The target was the DNA polymerase beta domain region of a bacterial protein. Its binding site lay where an N-terminal helix met a strand near the C-terminus, and the binder was a 118-residue nanobody.

Target sequence: MKPVDHIPEIVRRIVQVSNPVKIVLFGSHARNAAGPDSDLDLLVVLAHSDHPRQDSWRIRRALRRLLVSVDIVVATTEQVQRLAQTPGLIYRTALQEGTVLYERTG

Starting nanobody sequence: EVQLVESGGRLVRTGGSLRLSCAASGSTSDIIMEGWFRQAPGKEREVVALIFLLTGSTWHADFVKGRFTISRDNAKNTVYLQMNSLKPEDTAVYYCAAVDIESRKLYWGQGTQVTVSS

Co-folded model of the target and the binder:
């Protein structure tokens, strides 16, 4: 199966283990420029993160069994708001060009 | 639990159009994503299109972009796949899928056969 075939399961697992504010697909798959071996690029936005390395590892662990090449960028809402206007940063690119796969209401 | 029932699959000629429907029933209030997958004989199941219910965003696979459109009627709990400019390569069983925020697995329908003749 191609990486994109796993998007529903990837979103399900990320939501269950991290309760994010938002998940954004970006990079080549968002621009329809992906090659056959391209990784999925995901921005996972959390309301708060006391331990960012632990949060990233928890998400990656939840996806490990899928055997899918996924690049995960974890950010907080505050980081996204502060850095969204900085040209060249991955956060701005993701928010401008990405497809929002999940966004928490309330 | 969520039950998904697909309908609308049939034989169509190359260049033709077809609309598939997937009705969801059961515990549907927590569904966050629905989509269409397909499986041709001897091939793996592959994603065709997704709709993300909380945002209204859609995503379409490259091989169907411009030809297929996913949409949803929230009042009917029904997701659609409008298929235009059909090709023989689109011949497959089409499956509806759904994810809720409480589930540990995807929900699948039983599938509907689409056959595109020359």

All structures and binding changes were predicted by computer, and none was measured in the laboratory. Residues were numbered sequentially along each chain, not by an antibody scheme.

In the starting model, binder residues Met33, Phe37, Val47, Leu50, Phe52, Trp59 and Val99 covered the target helix from Val4 to Arg12. The binder's Ile32 and CDR2 met the target strand at Val100 to Glu103. Each round applied mutations to the incumbent, the best design up to that point.

In the first round, T55A was predicted to be strongly favorable for binding. In CDR2, Thr55 had hydrogen-bonded to the backbone of target Val100 and rested against Val100 and Glu103. Alanine gave up the bond and lay against Val100 and Tyr102, suggesting that a compact fit to the strand mattered more than the hydroxyl. This variant became the incumbent.

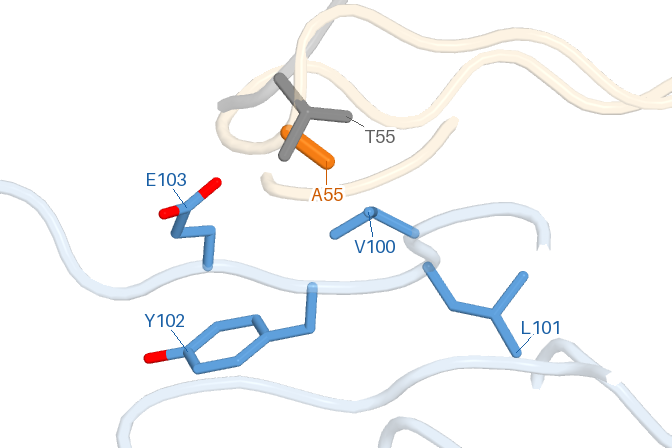
T55A beside target Val100, Leu101, Tyr102 and Glu103, with the old side chain gray, the new one orange and target residues blue. Each close-up shows one of several predicted models, with close polar atoms joined by dashes; the text goes by what most predictions agree on, which may be fewer bonds.

With L50N, binding was expected to fall sharply relative to the incumbent. Leu50 in CDR2 had covered target Ile7 and Pro8, whereas the variant could not be placed reliably on the target. A polar amide was probably a poor partner for these nonpolar side chains, and leucine was kept.

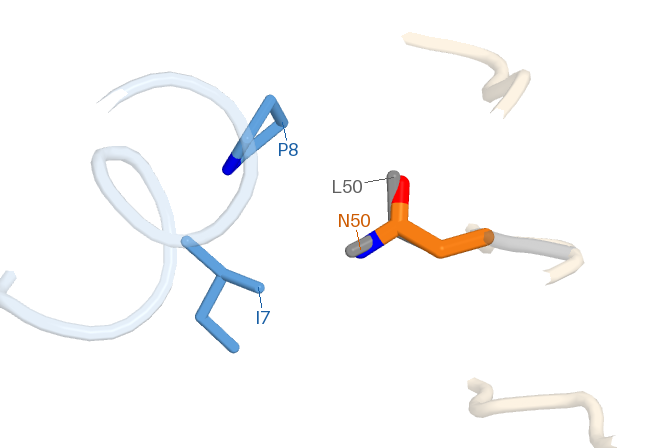
L50N laid onto the earlier design's pose, with target Ile7 and Pro8.

For predicted binding, I32V was highly detrimental. Ile32 in CDR1 had leaned on target Tyr102, which valine scarcely reached. The binder also lost the contacts of Leu54 with target Tyr102 and Phe37 with target Asp5, along with the salt bridge from Glu46 to target Lys2. Removing one methyl group apparently disturbed the seating of the whole nanobody, and Ile32 stayed.

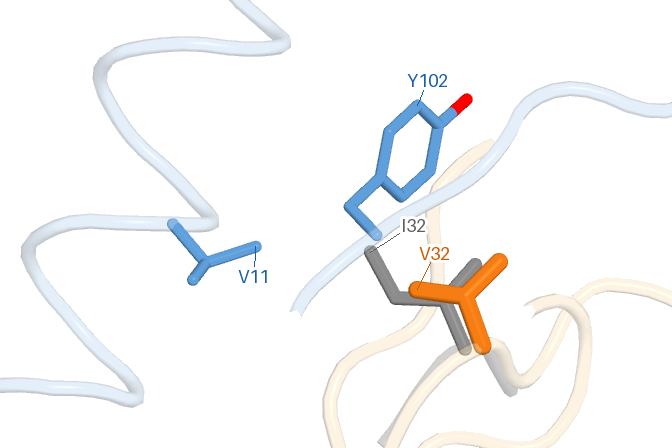
I32V with target Val11 and Tyr102.

Given L54V/A55R, the nanobody was predicted to bind far worse. In CDR2, Leu54 had touched target Tyr102, and Ala55 both Val100 and Tyr102, but the variant yielded no dependable arrangement. A long, charged arginine may have crowded the strand, although the round did not separate the mutations. Both were dropped.

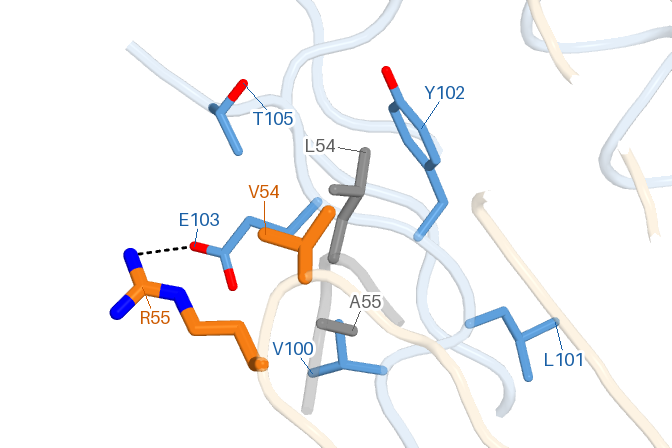
L54V/A55R with target Val100, Leu101, Tyr102, Glu103 and Thr105.

After L50D, the complex was expected to form much less readily. The binder's Leu50 had sat on target Ile7 and Pro8, and with aspartate the binding geometry became uncertain. Burying a charge against that hydrophobic patch would probably have cost hydration with nothing in return. The incumbent stood.

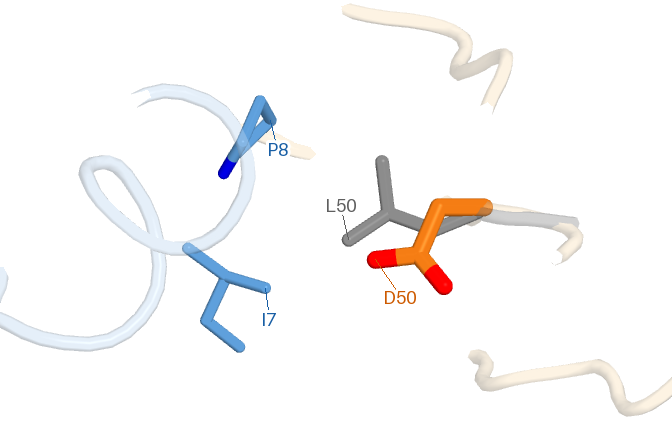
L50D superimposed on the earlier design's pose, with target Ile7 and Pro8.

The next round concerned S103Y, which left predicted binding essentially unchanged. Neither serine nor tyrosine at this CDR3 position made lasting contact with the target, so the added ring apparently found no useful surface. It was not adopted.

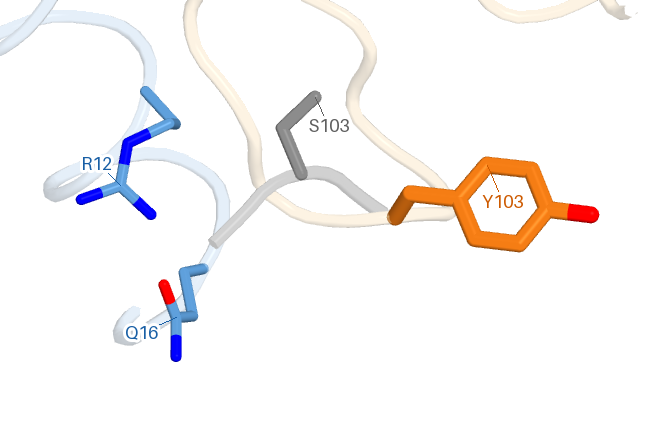
S103Y with target Arg12 and Gln16.

M33L/R104N was computed to be favorable for binding. In CDR1, the incumbent's Met33 had contacted only target Pro8, while leucine reached Val11 too. In CDR3, Asn104 preserved the backbone hydrogen bond that Arg104 had made to target Arg12, added hydrogen bonds to Arg12 and Gln16, and nestled against Gln16. Better hydrophobic fit, or a neutral amide replacing a positive charge beside Arg12, could each have contributed. Both mutations were carried forward with T55A.

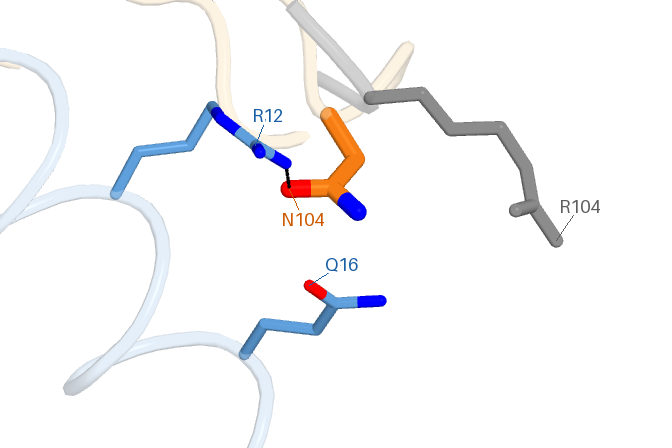
R104N with target Arg12 and Gln16.

Once F52Y/S57Y was introduced, binding was expected to drop far below that of the new incumbent. In CDR2, Phe52 had bridged target Ile7 on the helix and Leu101 on the strand, and Ser57 had hydrogen-bonded to the target's Val100 backbone. No trustworthy complex emerged, possibly because one or both tyrosines lacked room. The pair was discarded.

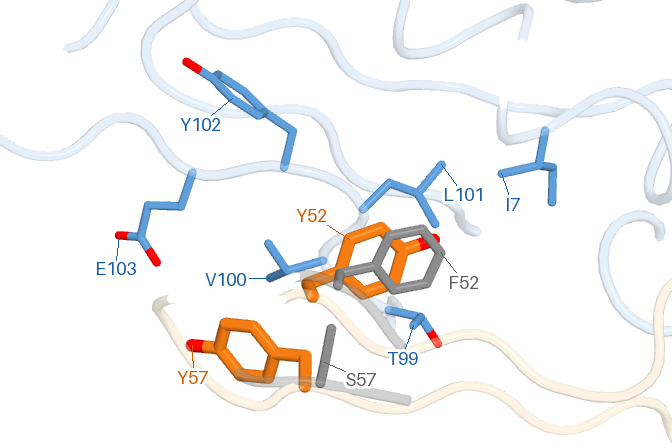
F52Y/S57Y with target Ile7, Thr99, Val100, Leu101, Tyr102 and Glu103.

As far as modelled binding went, F52W was severely detrimental. Where the binder's phenylalanine had fitted against target Ile7 and Leu101, tryptophan left the docking unresolved. Since both residues are aromatic, size or shape was the likelier problem, and Phe52 was retained.

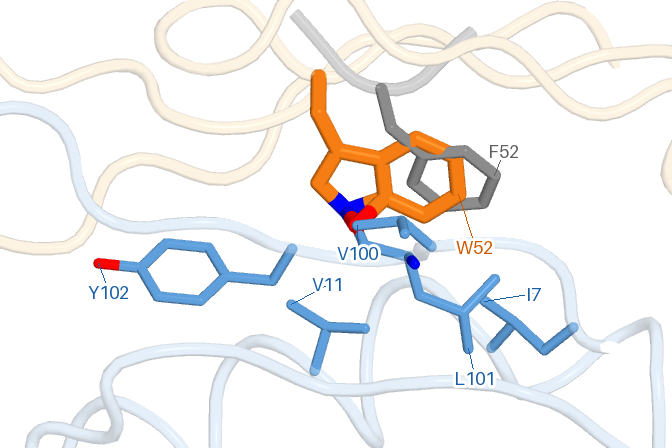
F52W with target Ile7, Val11, Val100, Leu101 and Tyr102.

Carrying L54N, the nanobody was predicted to bind much as before. Its Leu54 had packed against target Tyr102, whereas asparagine only grazed Tyr102 and Glu103. That packing therefore seemed dispensable, which cast suspicion on arginine in the earlier L54V/A55R pair without proving it responsible. The incumbent was unchanged.

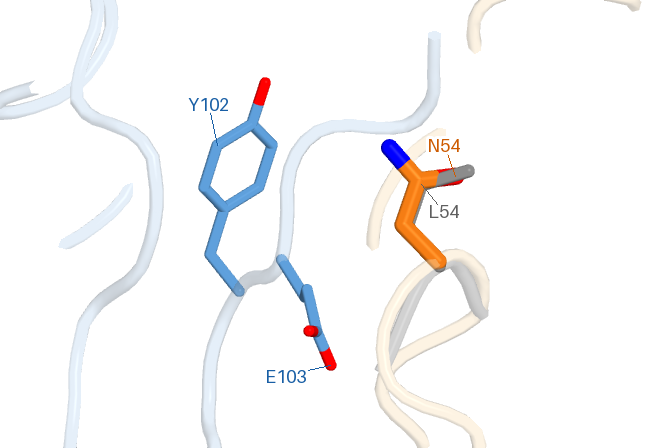
L54N with target Tyr102 and Glu103.

With L50W/W59I, the complex was expected to assemble far less readily. These CDR2 positions had covered the target helix, Leu50 at Ile7 and Pro8 and Trp59 at Val4, and the variant found no convincing orientation. Excess bulk at position 50, lost coverage at position 59, or both may have been responsible. Neither mutation was kept.

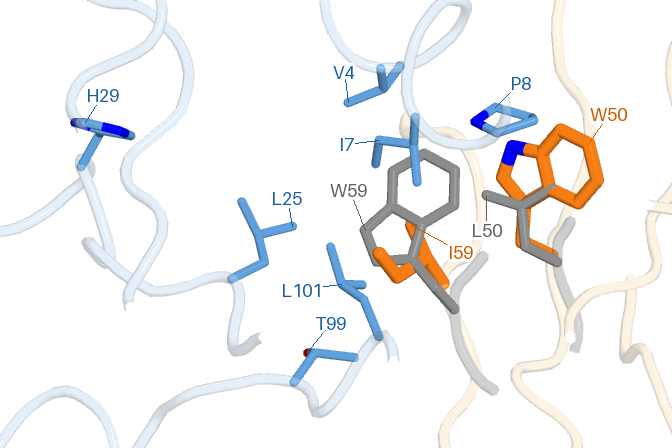
L50W/W59I with target Val4, Ile7, Pro8, Leu25, His29, Thr99 and Leu101.

Next came A55Y/K105E, which hurt predicted binding greatly. The binder's Tyr55 touched target Val100 and Glu103 instead of Val100 and Tyr102, echoing the original threonine and fitting a preference for a small residue. In CDR3, residue 105 only brushed target Arg12 as either lysine or glutamate, although an effect of the charge reversal could not be excluded. The pair was rejected.

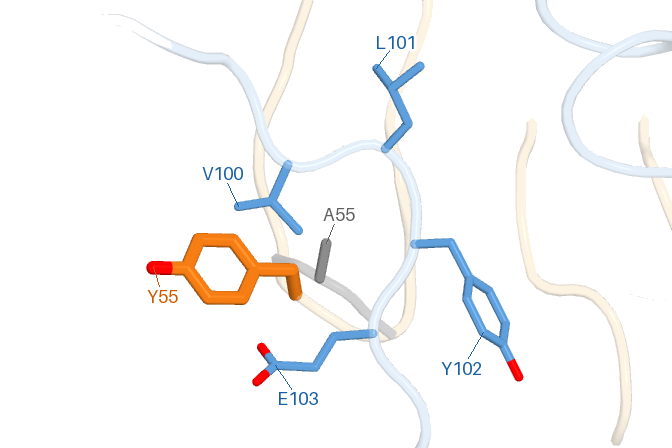
A55Y with target Val100, Leu101, Tyr102 and Glu103.

L50Y/N104H was predicted to be unfavorable for binding. The binder's Tyr50 still covered target Ile7 and Pro8 and added a hydrogen bond to the Val4 backbone. Elsewhere, binder Trp59 gained a hydrogen bond to the backbone of target His29, and binder Leu106 settled against target Pro8. His104 in CDR3 kept the backbone bond to target Arg12 and the packing against Gln16, but lost asparagine's additional hydrogen bonds to both. That loss, or the larger residue at position 50, may have outweighed the new contacts. The incumbent remained.

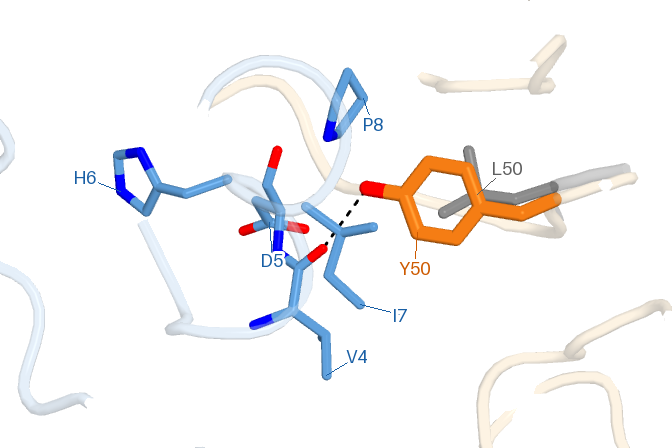
L50Y with target Val4, Asp5, His6, Ile7 and Pro8.

In the W59Y/L106R variant, binding was expected to decrease steeply. The binder's Tyr59 had no stable contact to replace that of tryptophan with target Val4. In CDR3, Leu106 had skimmed target Pro8, Glu9 and Arg12, while arginine skimmed only Gln16. The nanobody also shifted on the target, perhaps through losing its hold on Val4 or gaining a positive charge near Arg12. The variant was set aside.

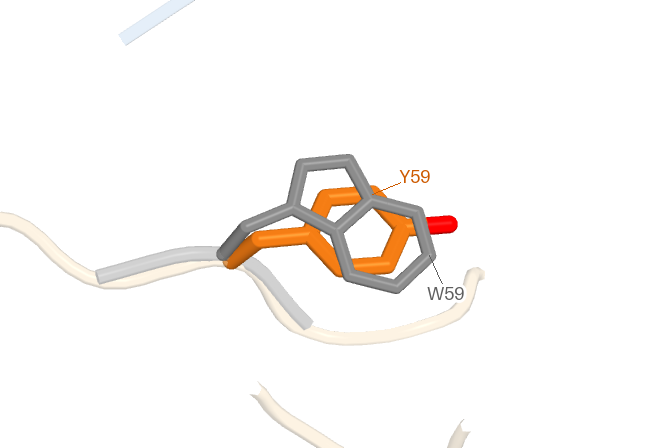
W59Y, with the old binder laid onto the new pose and no target residue close enough to be drawn.

In terms of predicted binding, S57T was neutral. Threonine at this CDR2 position maintained serine's hydrogen bond to the backbone of target Val100, and its extra methyl group appeared to add little. Ser57 was kept.

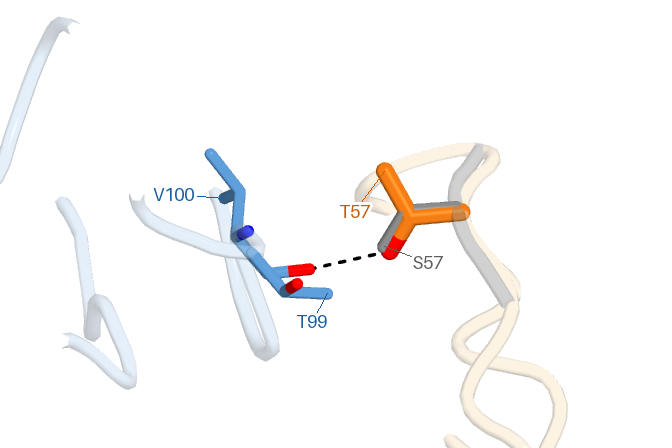
S57T with target Thr99 and Val100.

Given S57T/L106V, the nanobody was expected to bind about as well as the incumbent. Its Thr57 again bonded to the backbone of target Val100, while Val106 made only glancing contact with target Glu9 and Arg12 and no longer reached Pro8. Shortening this peripheral side chain seemed to cost little, and the pair was not adopted.

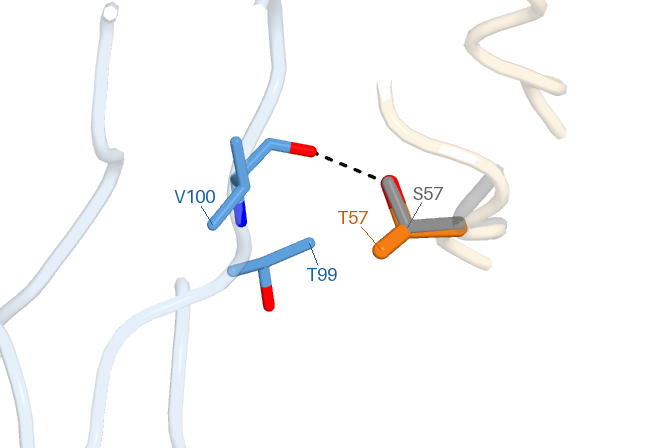
S57T from the S57T/L106V variant, with target Thr99 and Val100.

The best design overall carried M33L/T55A/R104N. It was predicted to bind far better than the starting nanobody, through a confidently modelled interface.

Final sequence: EVQLVESGGRLVRTGGSLRLSCAASGSTSDIILEGWFRQAPGKEREVVALIFLLAGSTWHADFVKGRFTISRDNAKNTVYLQMNSLKPEDTAVYYCAAVDIESNKLYWGQGTQVTVSS

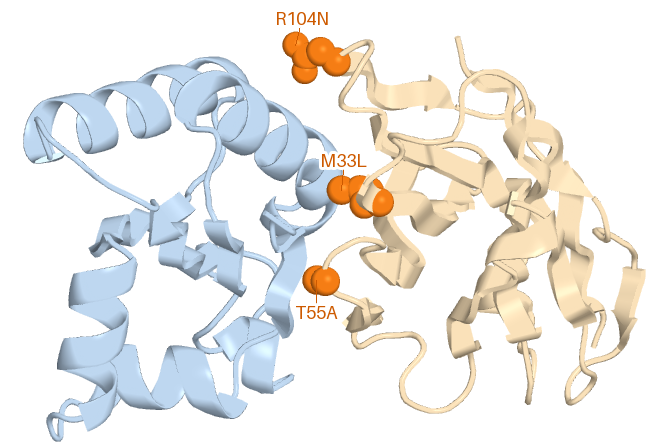
The final complex, with the target pale blue, the binder pale orange and the side chains that differ from the start as orange spheres.

Taken together, the predictions favored closely fitted hydrophobic residues on the binder: Leu50 over target Ile7 and Pro8, Phe52 between target Ile7 and Leu101, and Ile32 against target Tyr102. Along the target strand, they favored a small alanine at binder position 55 and accepted serine or threonine at position 57. Leu33 over target Pro8 and Val11 and Asn104 bonding to target Arg12 and Gln16 were favored as a pair. Trp59 on target Val4 appeared worth keeping, although it was never changed alone. The framework contacts of Phe37, Glu44, Glu46 and Val47 with the target's N-terminal end persisted but were not tested by mutation, while binder positions 54, 103 and 106 tolerated some change without benefit. The predictions argued against asparagine or aspartate at position 50, a shorter side chain at 32 and a larger ring at 52, and, on the weaker evidence of paired mutations, against added bulk at 50, 55 and 57.